Minibinder variants against a Papaver somniferum PRORP pentacotripeptide-repeat region

Target, the pentacotripeptide-repeat region of a PRORP domain-containing protein: MSKWNCKPNVVSYSAIIDSLCKGGLVDEALVVFSEMHRDLSVVPNVVVYTSLINGLCNSGRLIEVKRLFDDMVSRRISADVKTYNCMIHGHCLHGEQEEARRYLD

Starting binder, 64 residues: PSPKRKLVRIAKDVVSLAKNGDPDEEEYEKVLRRIKKLRKEVKDDKKMQKVLDTFEDIVEKVKN

Predicted starting complex, target first:
């Protein structure tokens, strides 16, 4: 099994997007993500989606979380435990307990 | 342009360096200079300084 799940350009995109999200610069991270989406040399992975989902959840931008999760699924990128935990936590914090419960299944 | 827009521009430049199979020294130095200039503009913004630290680290790794 390969040790490397992504190419160097994907690693650079991932590091940039994660840094922007942790810096509270989610809009800027989304701009870089849109560039990544248009870049035929890279494919976003679960790490990138989880960074964005976490940033959006912490900002209470839950409609955008749903859109991004749906985009990830449509591209056949499997959500991992961290992704679901971010979504559960974000929805619970912002009063959407029923939606959070759906991600436990 | 705002500091946030300058940051996005630098992010795109850093990705471009990472994608270039043979970037010359002037391309690296140009991006590093832009990072340094923005650090001065936002010197009191600790979160943006940490973002710029990450960008600079990526540039240095690509240089190898």
């Amino acid at each position: 099994m390969s040790k490397w799940n992504c190419k160097p350009n994907v690693v650079s995109y991932s590091a940039i997007i994660d840094s922007l999200c942790k810096g509270g610069l989610v809009d800027e991270a989304l701009v870089v993500f849109s560039e990544m989406h248009r870049d035929l040399s890279v494919v976003p992975n679960v790490v990138v989606y989880t960074s964005l989902i976490n940033g959006l959840c912490n900002s209470g931008r839950l409609i955008e979380v749903k859109r991004l999760f749906d985009d990830m699924v449509s591209r056949r990128i499997s959500a991992d435990v961290k992704t679901y935990n971010c979504m559960i936590h974000g929805h619970c914090l912002h009063g959407e307990q029923e939606e959070a419960r759906r991600y436990l299944d | 342009p705002s500091p946030k827009r300058k940051l996005v521009r630098i992010a795109k430049d850093v990705v471009s360096l990472a994608k270039n199979g043979d970037p010359d020294e002037e391309e690296y130095e140009k991006v590093l200079r832009r990072i340094k200039k923005l650090r001065k503009e936002v010197k009191d913004d600790k979160k943006m300084q940490k973002v710029l630290d990450t960008f600079e680290d990526i540039v240095e790794k690509v240089k190898n």

The site was a largely helical face of the target. Its hydrophobic I16 and L20 lay near A15 and S19, with N9, S12 and Y13 on one side, G23 and L25 on the other, and acidic E28, E35 and D39 along the edge. The binder met it with helices 1 and 3.

All structures and outcomes were computed, and nothing was measured in a lab. Each variant mutated the working design, meaning the best binder up to that point, and was compared with it.

Variant 1. In K4W+V15M+K19Y+K47S, binder K4 had touched target L25 and E28, V15 target Y13, and K47 target G23. K19 had met target N9 and formed a salt bridge with D39. The set was predicted to strongly disfavor complex formation and was dropped. No reliable pose emerged. Losing three lysines, one of them paired with an acid, may have weakened charge complementarity.

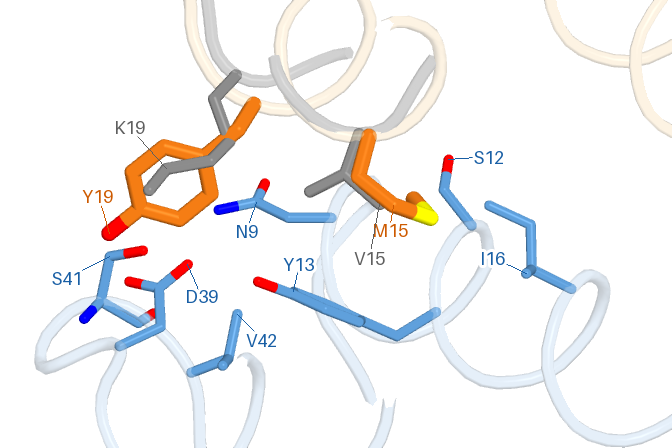
K19Y and V15M laid onto the working design's pose near target N9, Y13 and D39, with old side chains gray, new ones orange and target residues blue. These views use one predicted model apiece and draw its polar contacts as dashes; only those that persist from model to model count as bonds in the text.

Variant 2. K4I+I58L changed the lysine beside target L25 and E28 and the helix 3 isoleucine resting on target A15 and I16. The pair was likely very detrimental to binding and was discarded. The binder could not be placed with confidence. One possibility is that the short, beta-branched isoleucine suited position 4 poorly.

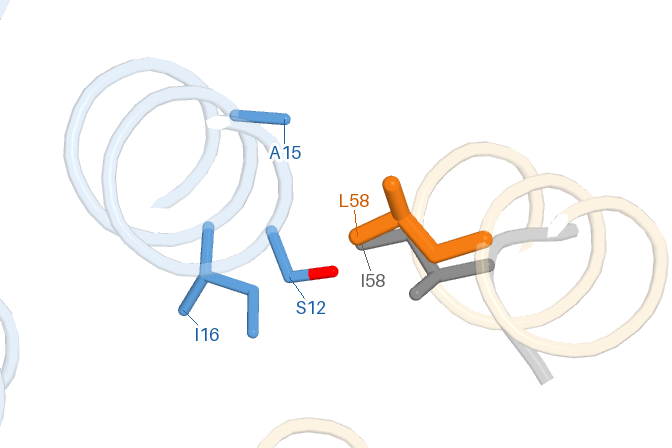
I58L beside target S12, A15 and I16.

Variant 3. L7I+V15M+A18V+I58L altered four hydrophobic residues. Binder L7 had touched target L20, V15 target Y13, and I58 target A15 and I16, while A18 only grazed target N9 and S12. The prediction was an improvement, and this became the working design. I7 added target L25, M15 spread across target N9, S12, Y13 and I16, and both V18 and L58 packed against target S12. Binder K19 traded target N9 for packing and a hydrogen bond with Y13. Fuller packing probably explained the gain, though no mutation was isolated. I58L was evidently acceptable here, which cast suspicion on K4I in variant 2.

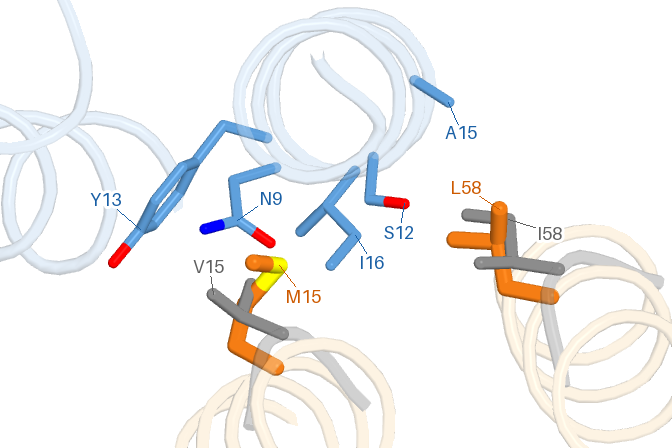
V15M and I58L with target N9, S12, Y13, A15 and I16.

Variant 4. M15V+V18Y+F55I+L58V replaced the three residues converging on target S12, along with F55, which covered target I16 and L20. For modelled binding, the set was very harmful and was not kept. Binder V15 retained only target Y13, V58 only target S12, and I55 had no stable contact. Y18 reached target P8 and hydrogen-bonded to S12, but this apparently could not offset three smaller side chains withdrawing from target I16.

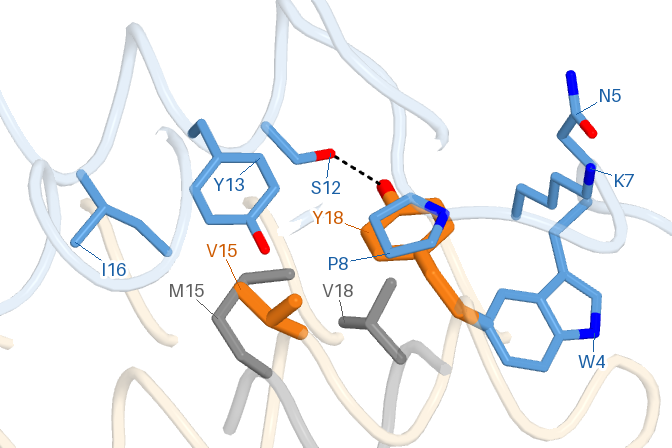
V18Y and M15V near target P8, S12, Y13 and I16.

Variant 5. Before I7Y+K19L, binder I7 had sat on target L20 and L25, and K19 had engaged target Y13 and D39. Our calculations indicated that the pair strongly disfavored complex formation, so it was dropped. No dependable pose was found. Tyrosine may have been too bulky beside the two leucines, and leucine at 19 could form neither a hydrogen bond nor a salt bridge.

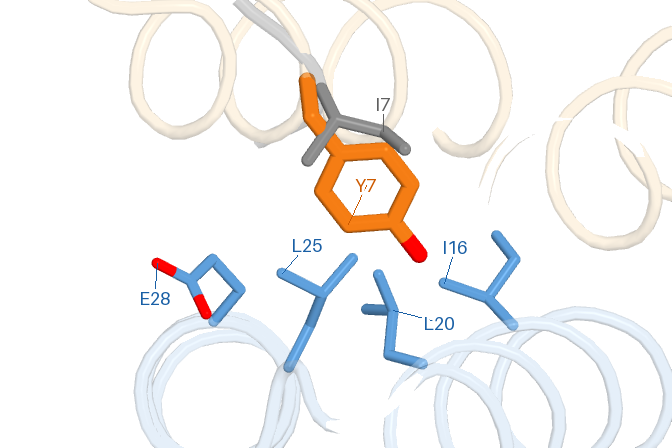
I7Y laid onto the working design's pose near target L20 and L25.

Variant 6. K4Y+K50H replaced the lysine against target L25 and E28 and another that just brushed target S19. The pair likely left complex formation about unaffected, and the working design stayed. Binder Y4 kept both contacts, while H50 had no lasting partner. A ring could apparently supply the packing of lysine's long carbon chain, so position 4 did not seem to need a charge.

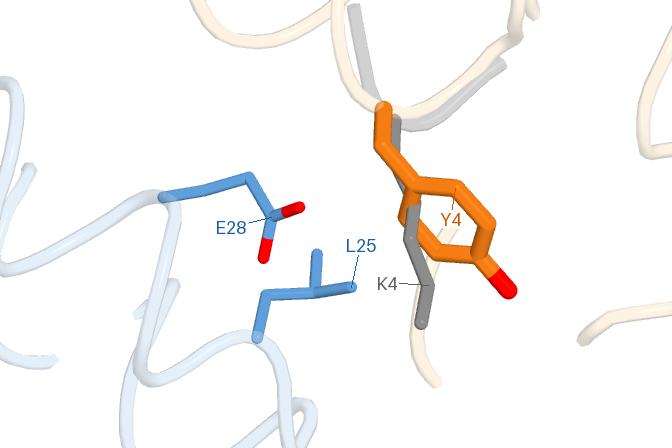
K4Y beside target L25 and E28.

Variant 7. K4R+K50H revisited those lysines, K4 on target L25 and E28 and K50 at the fringe of target S19. It was predicted to be roughly neutral for binding and was not adopted. Binder R4 kept the packing and added a salt bridge to target E28, while H50 again made no stable contact. At the interface edge, an ion pair may barely repay the cost of displacing water.

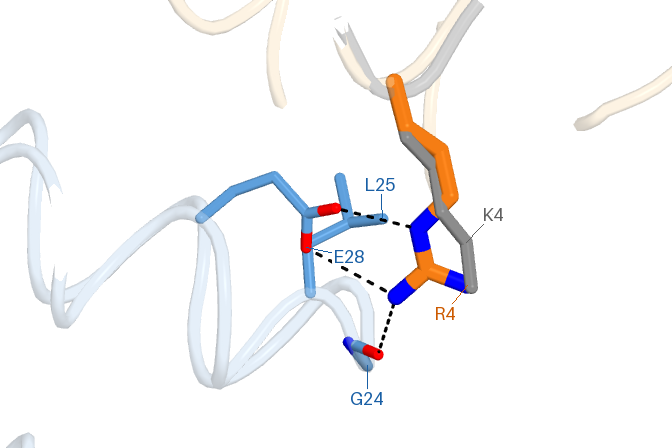
R4 from the K4R mutation beside target G24, L25 and E28.

Variant 8. M15H+K19P changed the methionine spanning target N9, S12, Y13 and I16 and the lysine paired with target Y13 and D39. The computed result was a large regression, and the pair was discarded. Binder H15 touched only target Y13, P19 had no stable partner, and T54 lost target A15. Histidine probably lacked methionine's flexible reach, while proline removed the charge and may have disturbed the end of helix 1.

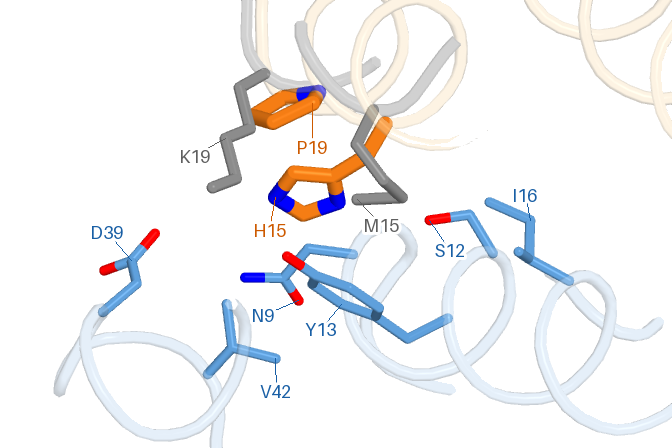
M15H and K19P near target S12, Y13, I16 and D39.

Variant 9. In P1S+K12L, binder P1 had no stable target contact, while K12 had packed against target E35 and formed a salt bridge with it. For predicted binding, the pair was beneficial and became the working design. S1 stayed off the interface, and L12 packed on target E35 without the bridge. Binder K19 lost target Y13 but kept D39. The contacts did not explain the gain. Leucine's helix propensity and nonpolar surface may have helped, but K12L was not tested alone.

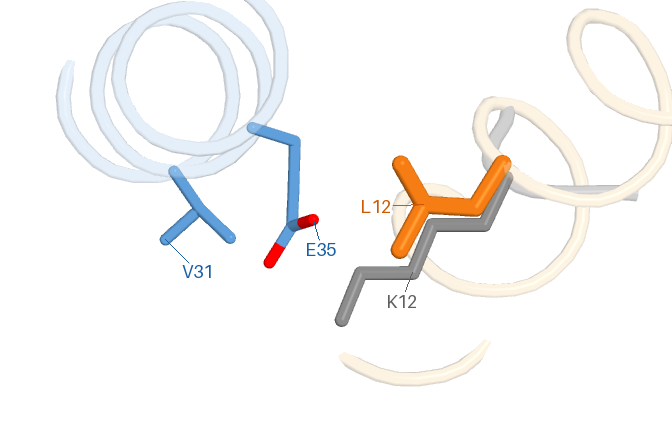
K12L beside target V31 and E35.

Variant 10. K4R+K47R+F55Y+L58Y changed the lysines at target L25 and E28 (K4) and G23 (K47), plus the two helix 3 residues sharing target I16. Our calculations indicated that the set strongly disfavored complex formation, and it was dropped. The arginines kept their contacts, with R4 again bridging to target E28. Binder Y55 lost target L20, however, and Y58 lost target I16. With K4R tolerated earlier, the larger, more polar tyrosines were the likelier problem.

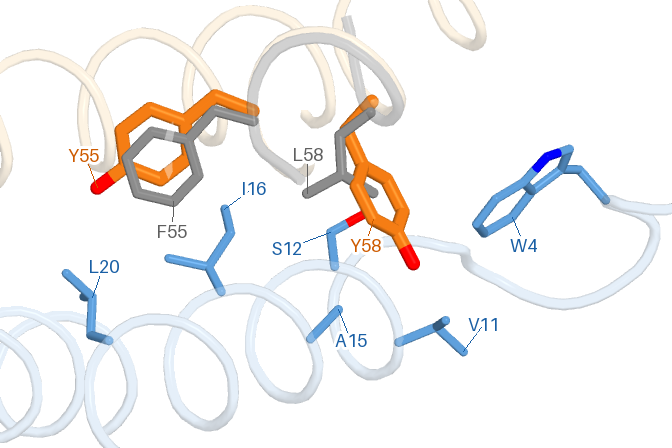
L58Y and F55Y near target S12, A15, I16 and L20.

Variant 11. Before A11D+M15F+K47L+T54I, binder A11 had grazed target I16 and V32, M15 had spanned target N9, S12, Y13 and I16, and K47 had met target G23. T54 had packed on target A15 and S19, hydrogen-bonding to the serine. The set likely disfavored complex formation severely and was not kept. It gave no trustworthy pose. Burying aspartate beside hydrophobic residues was a plausible cause, as was the rigid ring at 15.

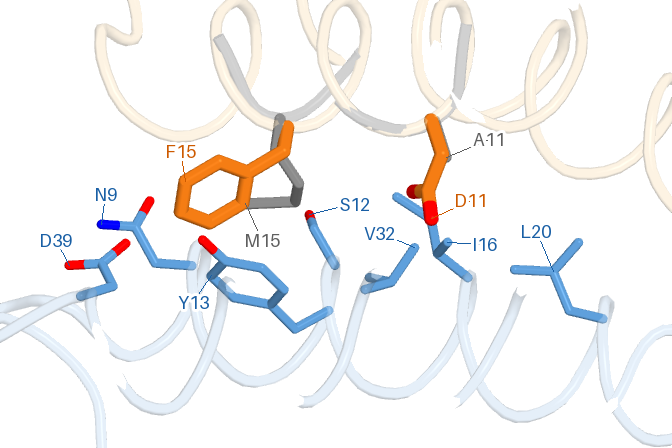
M15F and A11D laid onto the working design's pose near target Y13, I16 and V32.

Variant 12. S16A+P23A changed a helix 1 serine and a loop proline, neither in stable contact with the target. The pair was likely neutral for binding, and the working design stayed. Neither alanine gained a partner, consistent with both positions lying outside the interface.

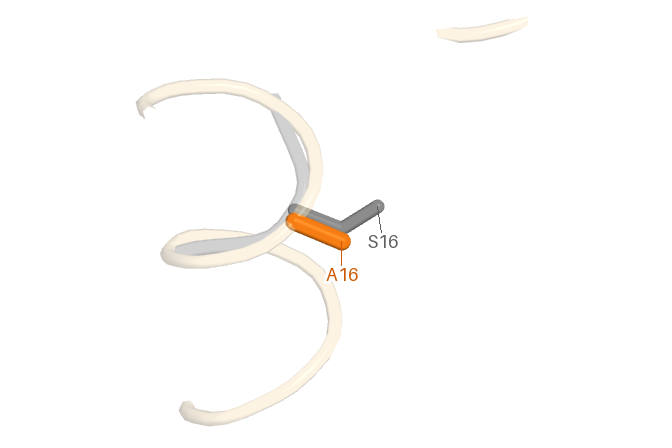
S16A, with no target residue close enough to be drawn.

Variant 13. K4V+K19I+K47Y+F55Y replaced the lysines at target L25 and E28 (K4), D39 (K19) and G23 (K47), and the phenylalanine on target I16 and L20. The prediction was a steep regression, so the set was discarded. No reliable pose was obtained. It repeated several features of earlier poor variants, including a beta-branched residue at 4, no charge at 19 and tyrosine at 55, and any could have contributed.

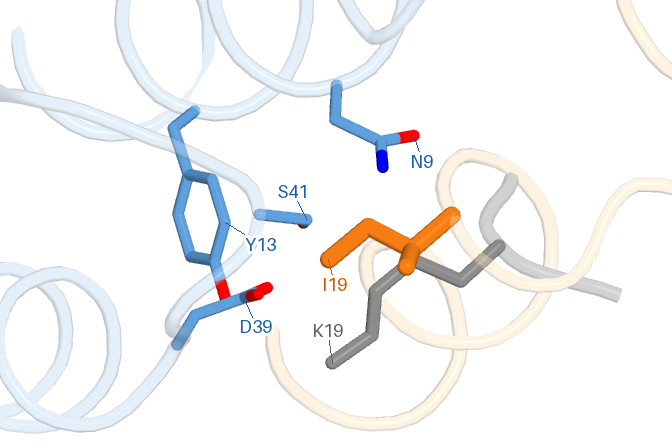
K19I laid onto the working design's pose near target N9, Y13 and D39.

Variant 14. In I7N+L12H+V14A+L58G, binder I7 had touched target L20 and L25, L12 target E35, V14 target I16, and L58 target S12, A15 and I16. For modelled binding, the set was very harmful and was dropped. The binder had no dependable placement. Making four nonpolar residues smaller or more polar probably stripped away packing, and glycine may also have loosened helix 3.

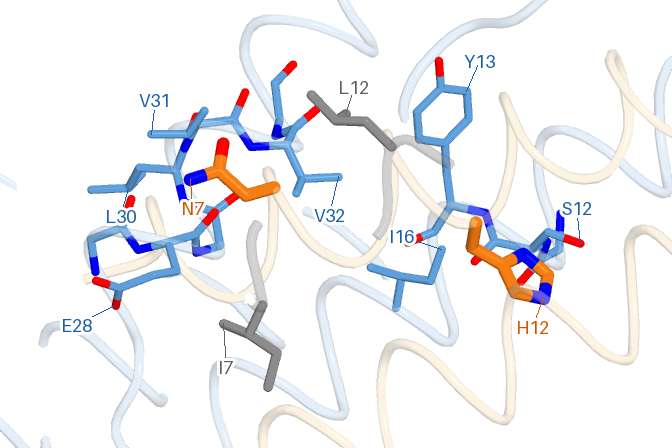
I7N and L12H laid onto the working design's pose near target I16, E28, V31 and V32.

Variant 15. L12V+K19R+K47Q+V51T changed the residues contacting target E35, D39, G23 and L20, respectively. Our calculations indicated that it disfavored complex formation, and it was not adopted. Binder V12, Q47 and T51 kept their partners, and T51 added a hydrogen bond to the target S19 backbone. R19 gave up target D39, instead packing on L40 and V42 and hydrogen-bonding to the L40 backbone. Binder M15 lost target N9 and S12 but gained M36, while A11 and V18 picked up target V32 and Y13. Helix 1 seemed to have shifted, and its new contacts apparently did not repay the losses.

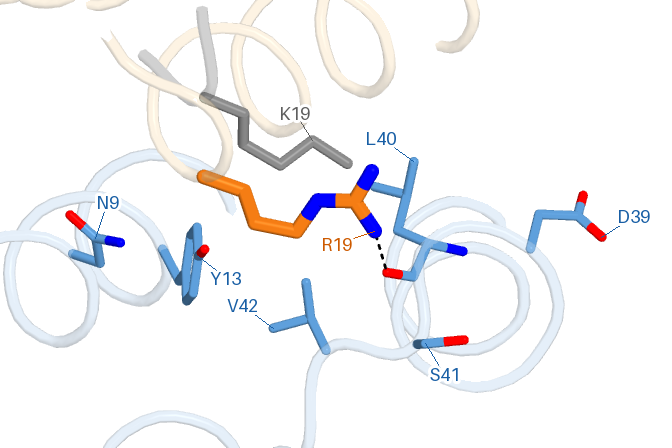
K19R near target D39, L40 and V42.

Variant 16. Before A11G+K47M+V51I+L58Y, binder A11 had grazed target I16 and V32, K47 had touched target G23, V51 target L20, and L58 target S12, A15 and I16. The set likely disfavored complex formation and was dropped. M47 kept its contact, I51 added target G23 and L25, and G11 only brushed target I16. Y58 hydrogen-bonded to target S12 but again lost I16, and binder I7 lost both target leucines. Tyrosine's bulk or a glycine within helix 1 may have unseated the packing.

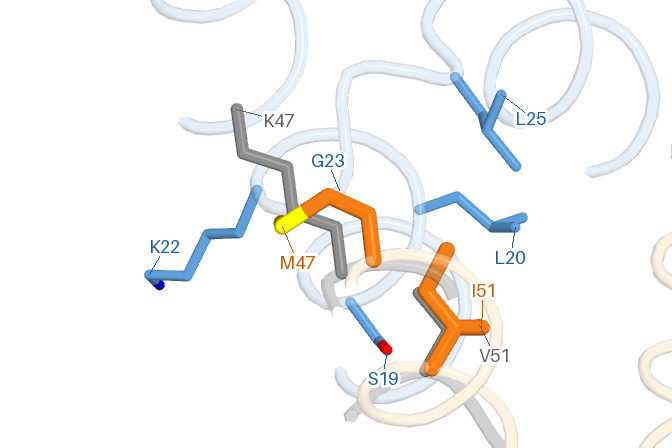
V51I and K47M near target L20, G23 and L25.

Variant 17. In G21P+R33G+V51I+T54V, binder G21 and R33 had no stable target contacts, V51 had touched target L20, and T54 had met target A15 and hydrogen-bonded to S19. The set was predicted to be about neutral for binding and was not adopted. P21 and G33 stayed off the interface, I51 added target S19 and L25, and V54 kept its packing without the hydrogen bond. Either that bond mattered little or the extra packing offset its loss.

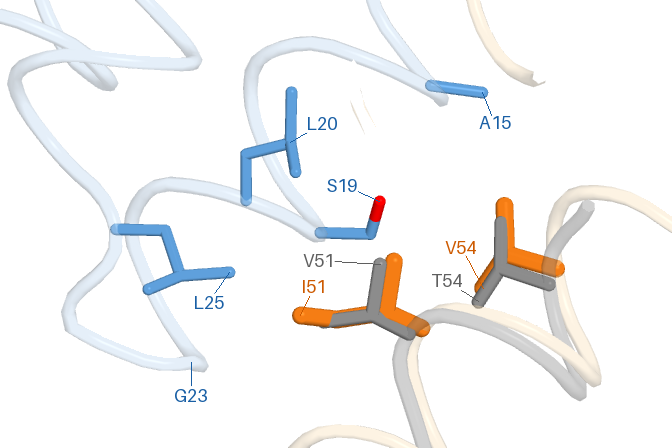
V51I and T54V near target A15, S19, L20 and L25.

The best design was variant 9, which carried P1S+L7I+K12L+V15M+A18V+I58L. It was predicted to bind better than the start, with a confidently modelled interface.

Final binder: SSPKRKIVRIALDVMSLVKNGDPDEEEYEKVLRRIKKLRKEVKDDKKMQKVLDTFEDLVEKVKN

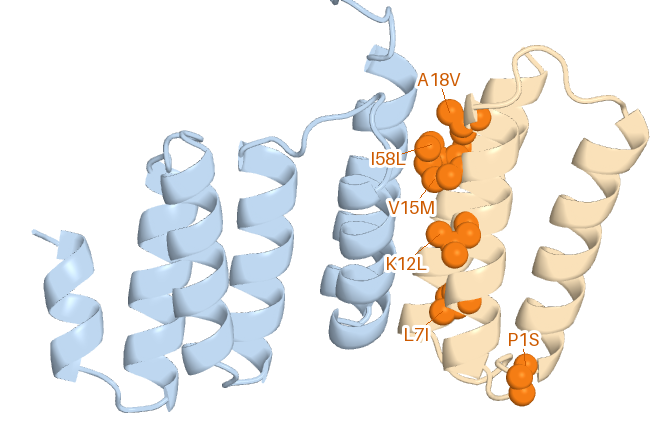
The whole final complex, with the target pale blue, the binder pale orange and side chains that differ from the start as orange spheres.

The predictions favored close nonpolar packing over target I16, L20 and L25, supplied by binder I7, V14, M48, V51, F55 and L58. They also favored flexible methionine at 15, reaching from target N9 to I16, with V18 against target S12. Along the edge, binder V8 met target E28 and V31, leucine served at 12 despite neighboring target E35, and K19 paired with target D39. Position 4 accepted lysine, arginine or tyrosine, and isoleucine at 51 was tolerated alongside valine at 54.

The predictions argued against tyrosine at 55 or 58, shrinking the side chains over target I16, polar or bulky residues at 7, and aspartate or glycine at 11. Every variant replacing K19 or K47 also fared worse, although the contacts did not explain a preference at 47. Since all mutations came in groups, these preferences remain inferences. Overall, modelled binding followed coverage of the hydrophobic patch more closely than added hydrogen bonds or salt bridges.